Scientist: Which surface does this minibinder cover on its target, an ABC transporter ATP-binding protein from Bacillota?

The target sequence is MLSKAQVVKTRKAIERLYTHTCTVVIKQKVKKADHSTSFTETKLFENQPCRLSFSNVSVVNEISHASLKEQEVKLFISPEINIEEGSKIIVNHDGIESLFSKSGIPAVYPTHQEIKLDVFKDWA

The starting binder is SIKEKFLEALKQFLEELIKRGKISEERAEKILEEFEEEKDEINDNNVFVIKTPDGEEFIITYDVDHKEFNVFYSSDDEFIHYVIYPKQ

The two are predicted to dock like this:
């Protein structure tokens, strides 16, 4: 386990590279007077520093062991940002806006979290 | 020792970067010299940052308890976390 000092220094170093922003939106149901359902969108987190990663092939996996190949879209973000299942994840990256959903369980570390992303298609 | 394993892993890592054309031999030597000057201070507090001429960045720490290196790699499109286990 990294020391407290290593965690602080590592977070500072990696967060300097978080040049993208992330907005997390949930869908909330609202009942109308006629008992029909409507929906609102609520921003739980807005413009949070993050880093979007597009990995086609492993660059450096294990220097002295067999290489691992991963082709995926991942989000790197502060470990304190809790992204619920079913959230719309809006990432602004270098002038491009992309919509994602969470794929699987985040890997959470003292320094960051890593979230695999799928393309957002529709509300669940 | 932990310090010796850190240095060995760092050398292997830098050799791979040279093979891939990510850093020059001269840059790798300077990184090793800086590391050698600080090796007696290597403990659970050290974080090393390596920048390449192509705009890539590596952030390297050693986890004494798990006996593993944590490396973050940044390029234009990629941001990757690697865990490197020194050979024993």
């Amino acid at each position: 386990m990294l020391s407290k000092a290593q965690v602080v220094k590592t977070r500072k170093a990696i967060e300097r590279l978080y040049t993208h922003t992330c907005t997390v939106v949930i869908k909330q149901k609202v009942k109308k007077a006629d008992h029909s359902t409507s929906f609102t969108e609520t921003k739980l987190f807005e413009n949070q520093p993050c880093r979007l990663s597009f990995s086609n092939v492993s660059v450096v996996n294990e220097i002295s062991h067999a290489s691992l190949k991963e082709q995926e879209v991942k989000l790197f973000i502060s470990p304190e940002i809790n992204i619920e299942e079913g959230s719309k994840i809006i990432v602004n990256h270098d002038g491009i806006e992309s919509l994602f959903s969470k794929s699987g369980i985040p890997a959470v570390y003292p320094t960051h979290q890593e979230i695999k992303l799928d393309v957002f298609k529709d509300w669940a | 020792s932990i310090k010796e394993k850190f240095l060995e892993a760092l050398k292997q890592f830098l050799e791979e970067l040279i093979k891939r054309g990510k850093i020059s031999e001269e840059r790798a030597e300077k990184i090793l010299e800086e590391f050698e000057e600080e090796k007696d201070e290597i403990n659970d507090n050290n974080v090393f940052v390596i920048k390449t001429p192509d705009g890539e960045e590596f952030i390297i720490t050693y986890d004494v308890d798990h006996k593993e290196f944590n490396v973050f790699y940044s390029s234009d499109d990629e941001f990757i976390h690697y865990v490197i286990y020194p050979k024993q």

Colleague: Its sheet and loops cover the target's N-terminal helix and neighbouring strands, where hydrophobic side chains lie among charged ones. The structures and binding effects are predictions, not measurements, and may be mistaken.

Scientist: Each step edits the parent sequence, the best design so far. What do Q12E, D63V and E78K do?

Colleague: Predicted affinity falls sharply, and no reliable binding mode emerges. Binder D63 normally hydrogen-bonds to the backbone of target M1 and L2, and E78 to target S55. Losing those carboxylates may matter more than changing Q12, which has no steady contact.

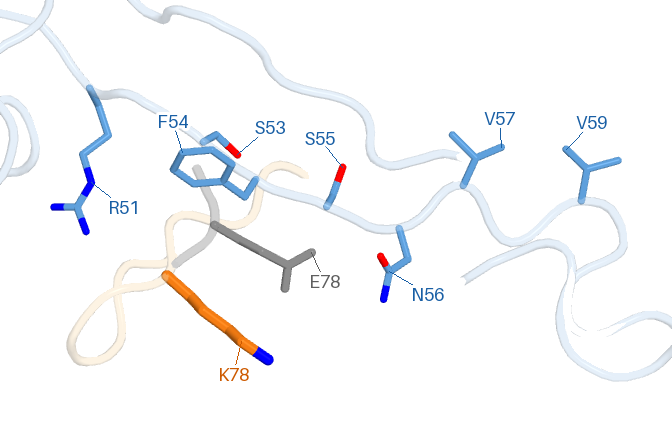
E78K near target R51 and S55, with the old side chain gray, the new orange and target residues blue. Only one of the repeated predictions is pictured each time, with dashes for its possible hydrogen bonds; some don't hold up in repeat predictions, and the text doesn't count them.

Scientist: And R20Y, N45Q and H81L?

Colleague: Predicted affinity falls steeply, leaving the placement uncertain. Binder N45 ordinarily hydrogen-bonds to target S3, while H81 meets target Y109 and H112 and bonds to E114. Leucine cannot make that bond, though its share is unclear.

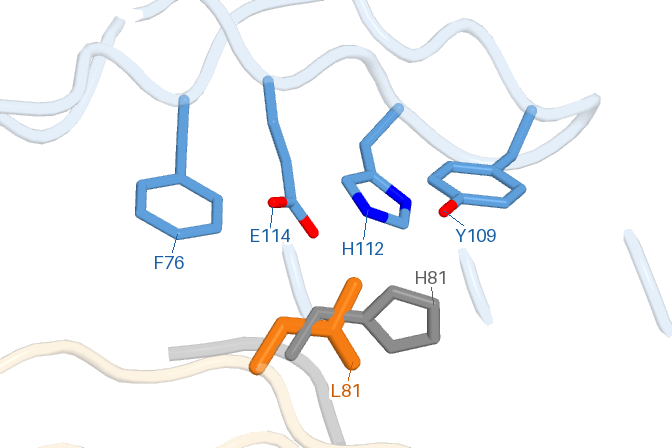
H81L beside target Y109, H112 and E114.

Scientist: What about F13Y, D63Y and D65L?

Colleague: Predicted affinity falls. Binder Y63 still touches target M1 and L2 but loses aspartate's bonds to their backbone, suggesting that a small acceptor suits this spot. Binder H66 also releases M1, and N45 loses its bond to target S3.

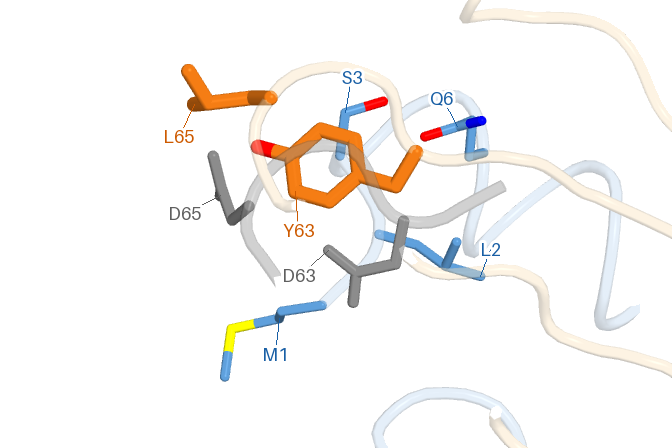
D63Y and D65L near target M1 and L2.

Scientist: How do Q12F, F13S and H66W fare?

Colleague: They bring a fall in predicted affinity. The binder shifts: loop residue 66 trades target M1 for K116, and F12 reaches target V60. These contacts apparently fail to offset others lost, including those with target S55 and Y18.

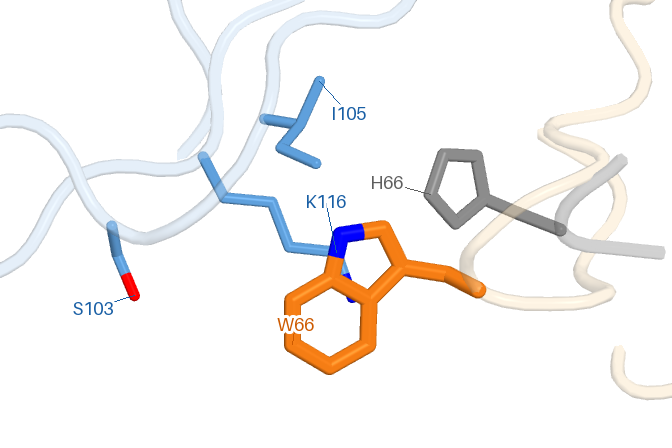
H66W near target K116, with the old binder overlaid on the new pose.

Scientist: Suppose the edits are I59W, V83T and K87S.

Colleague: Predicted affinity falls a long way, with no dependable complex. Of these binder positions, only I59 has steady contacts, against target helix residues A13 and I14. Tryptophan may be too bulky there.

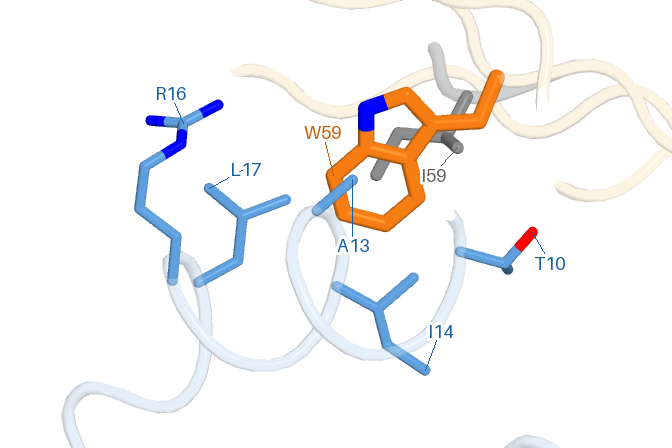
I59W overlaid on the earlier pose, beside target A13 and I14.

Scientist: What happens with T61L, F79G and Y82R?

Colleague: There is a large fall in predicted affinity, and the arrangement is unresolved. Binder F79, on the fourth strand, normally nestles among target I14, L17, Y18, R51 and F76. Glycine would empty that largely hydrophobic pocket, although the other edits could contribute.

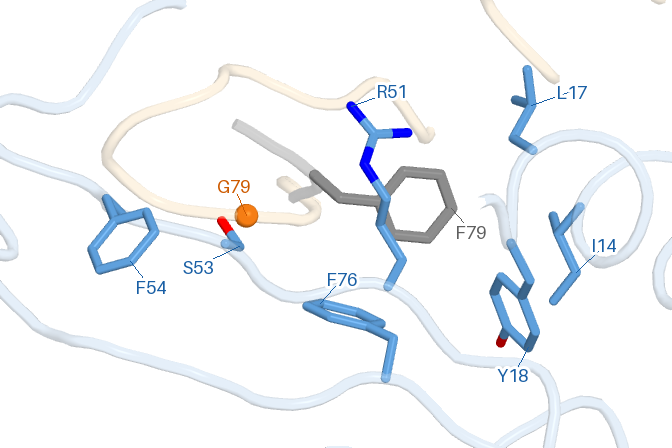
F79G overlaid on the earlier pose, near target I14, L17, Y18 and F76.

Scientist: And D44N, S74M and F79Q?

Colleague: Predicted affinity falls heavily. The binder sits differently, with M74 against target R16 and L17, and Q79 retaining only target R51. Polar glutamine is probably a poor substitute for the ring.

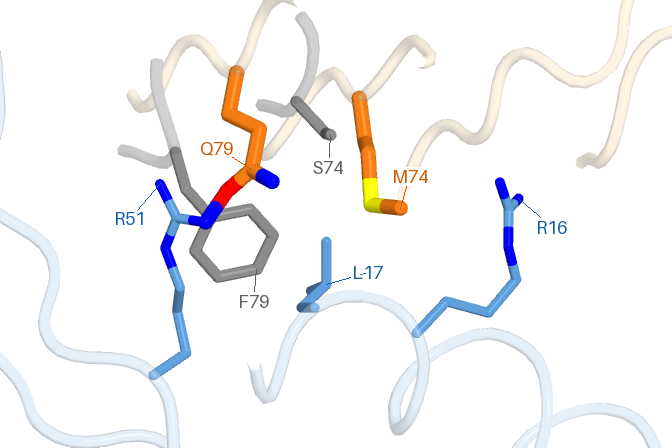
F79Q and S74M near target R16, L17 and R51, with the old binder overlaid on the new pose.

Scientist: What follows from binder edits L17A, D77V and K87R?

Colleague: Predicted affinity holds about level. Positions 17 and 87 lack steady contacts, and loop residue 77 bonds to target F54 backbone to backbone, which valine preserves.

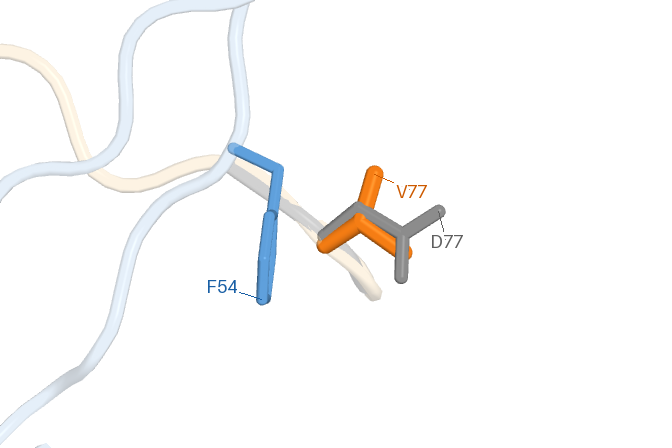
D77V beside target F54.

Scientist: How about I59L alone?

Colleague: Predicted affinity falls. Leucine still meets target A13 and I14, but binder F79 loses contact with target Y18. The differently placed branch may disturb the neighbouring fit, despite equal size and similar hydrophobicity.

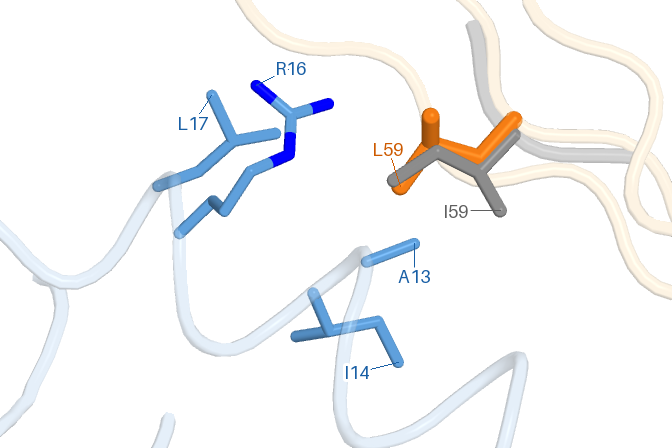
I59L beside target A13 and I14.

Scientist: And D44E?

Colleague: Predicted affinity is essentially unchanged. This loop residue bonds to target Q6 through its own backbone, and the longer side chain leaves that intact.

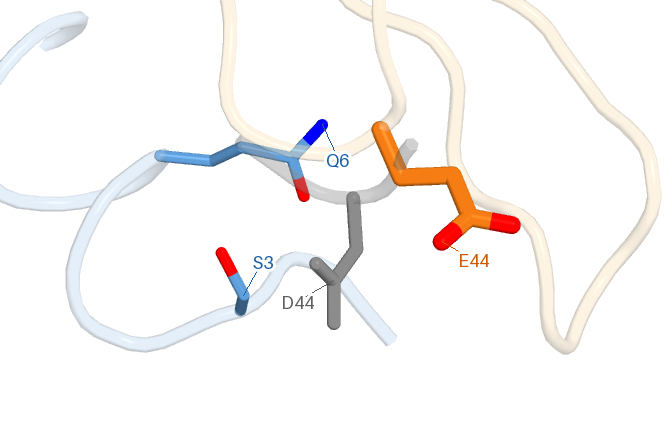
D44E near target S3 and Q6.

Scientist: What does F79G do by itself?

Colleague: Predicted affinity falls sharply. Removing this one ring is enough to leave no trustworthy placement, which suggests that its burial between the target's helix and strands anchors the binder.

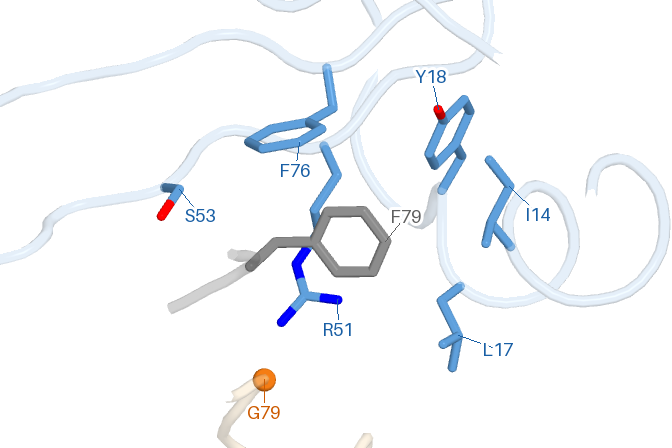
F79G overlaid on the earlier pose, among target I14, L17, Y18, R51 and F76.

Scientist: And V47I and H66D together with F79G?

Colleague: Again predicted affinity falls greatly, without a credible complex. Binder V47 normally touches target K9, and H66 target M1, but the missing ring could mask whatever their edits do.

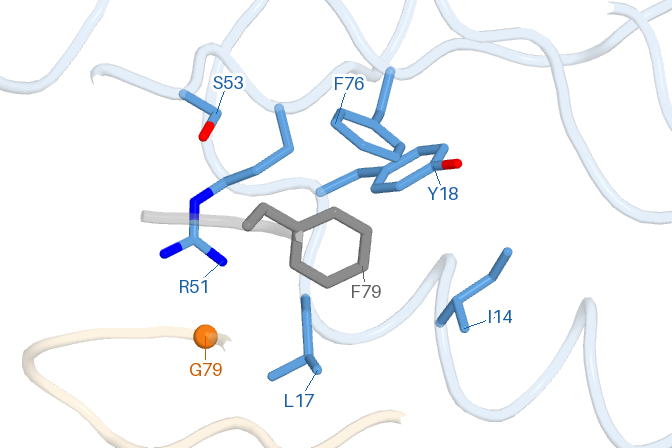
F79G overlaid on the earlier pose, near target Y18, R51 and F76.

Scientist: What comes of D76W?

Colleague: Little changes in predicted affinity. Either residue only grazes target R51 from a binder loop, so the large ring presumably finds little to bury against.

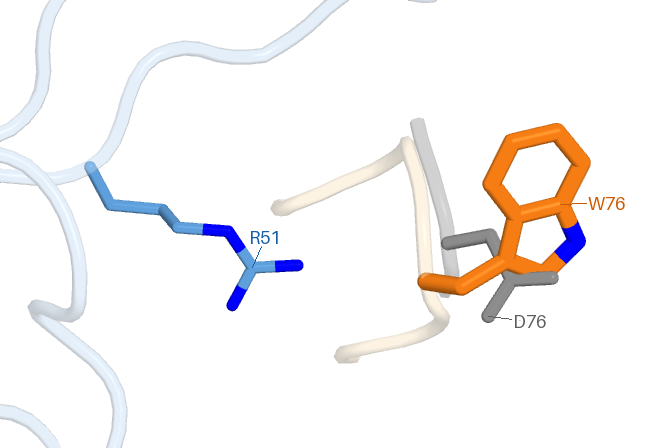
D76W near target R51.

Scientist: And Y73I?

Colleague: Predicted affinity stays about the same. Its neighbours on the binder's third strand engage the target, but neither tyrosine nor isoleucine does so steadily here.

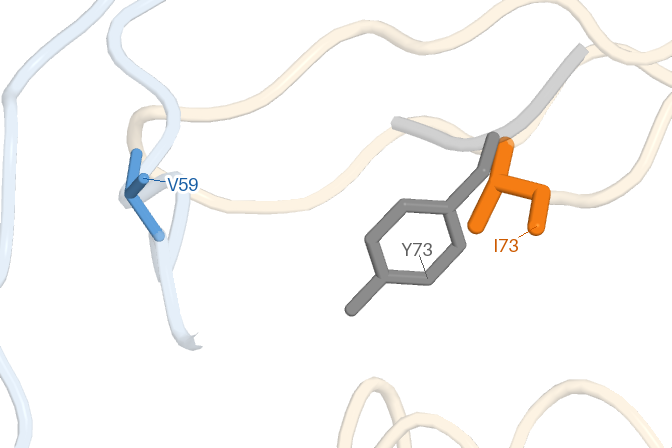
Y73I with target V59.

Scientist: How does E78M fare?

Colleague: Predicted affinity hardly moves. Methionine loses the contacts with target S55 but keeps the backbone hydrogen bond to target R51, so the S55 bond appears dispensable.

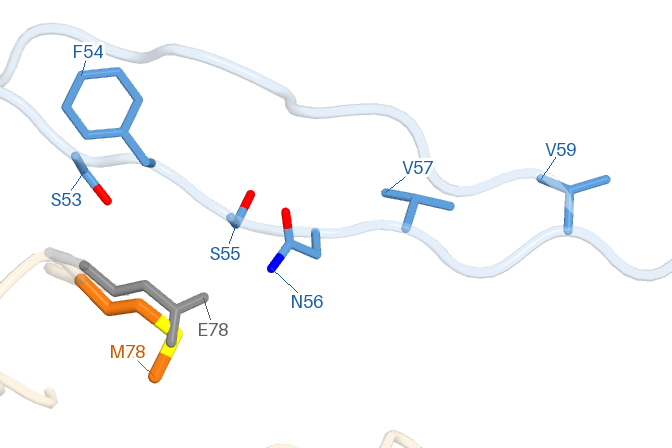
E78M beside target S53, F54 and S55.

Scientist: What about N45D, V47I and H81Y?

Colleague: Predicted affinity rises, and this becomes the parent sequence. Binder D45 gives up target S3 and A5 and, like I47, lies against target K9, whose positive charge may suit aspartate. Binder Y81 rests against target Y109, H112 and E114, without histidine's hydrogen bond. No edit can take sole credit.

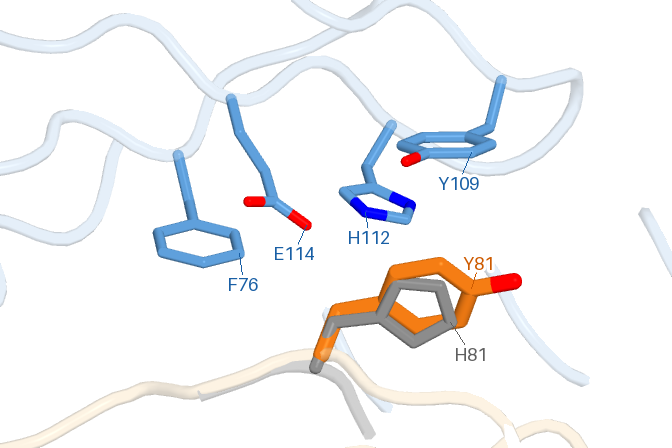
H81Y among target Y109, H112 and E114.

Scientist: From there, what do D63V, E78R and Y81H do?

Colleague: Predicted affinity falls steeply, and the geometry becomes uncertain. Histidine served at 81 originally, so suspicion rests more on the other edits, which echo the first step. Valine's side chain cannot bond to the target's N-terminal backbone, and arginine might be repelled by target R51.

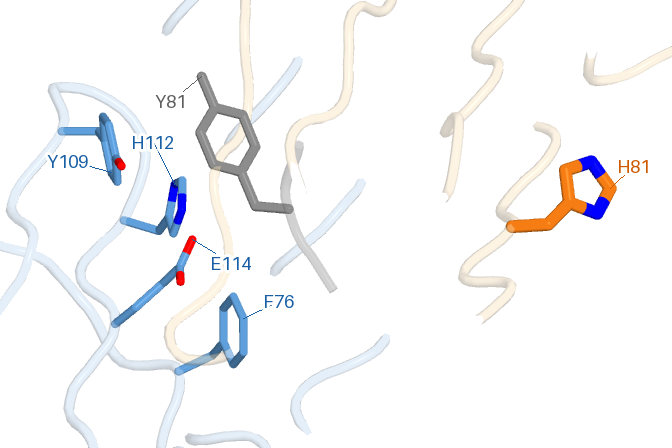
Y81H overlaid on the earlier pose, near target Y109, H112 and E114.

Scientist: And Y82R alone?

Colleague: Predicted affinity rises greatly, and the edit joins the parent sequence. Neither residue at this fourth-strand position steadily touches the target, so its contacts don't explain the gain. In the earlier step containing Y82R, F79G probably hid any benefit.

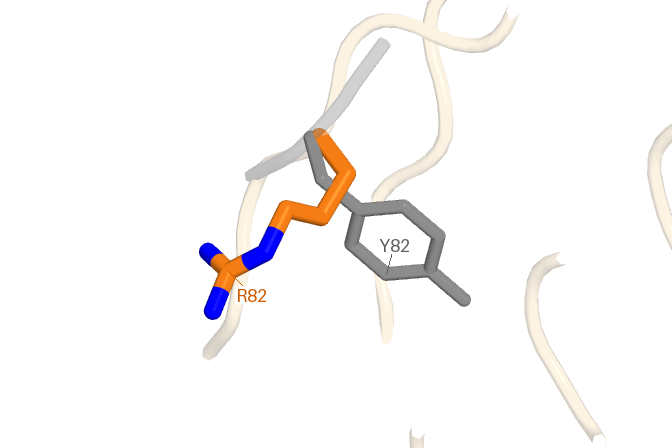
Y82R, with no target residue close enough to draw.

Scientist: Which design is best overall?

Colleague: The one carrying N45D, V47I, H81Y and Y82R: SIKEKFLEALKQFLEELIKRGKISEERAEKILEEFEEEKDEINDDNIFVIKTPDGEEFIITYDVDHKEFNVFYSSDDEFIYRVIYPKQ

Its predicted affinity is far above the starting binder's. In its modelled complex, binder D45 forms a salt bridge with target K9, and binder T61 hydrogen-bonds to target T10.

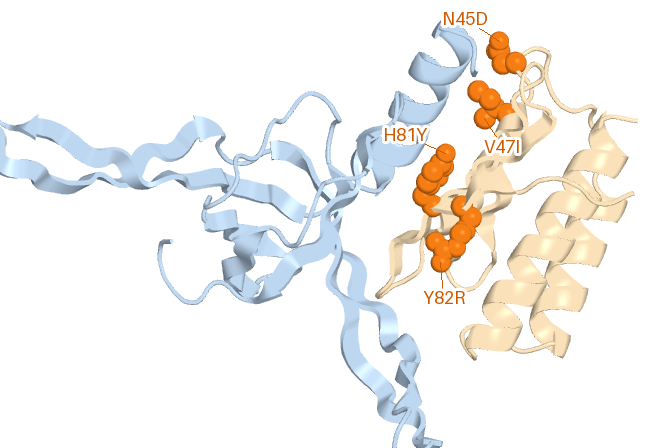
The final complex, with the target pale blue, the binder pale orange and side chains changed from the start as orange spheres.

Scientist: So what does this target want from a binder?

Colleague: The predictions favor a closely fitted hydrophobic centre: binder F79 in the pocket by target I14, L17, Y18 and F76, with binder I59 and F72 against the helix. Around it, they favor binder D63 and H66 at the target's N-terminus, and the combination of D45 and I47 by target K9 with Y81 by target Y109 and H112. Arginine is favored at 82, for unclear reasons.

Binder positions 44, 77 and 78 bond through their backbones and tolerate some substitutions. The predictions discourage removing the ring at 79, reshaping I59, or combining the loss of D63 with a positive charge at 78.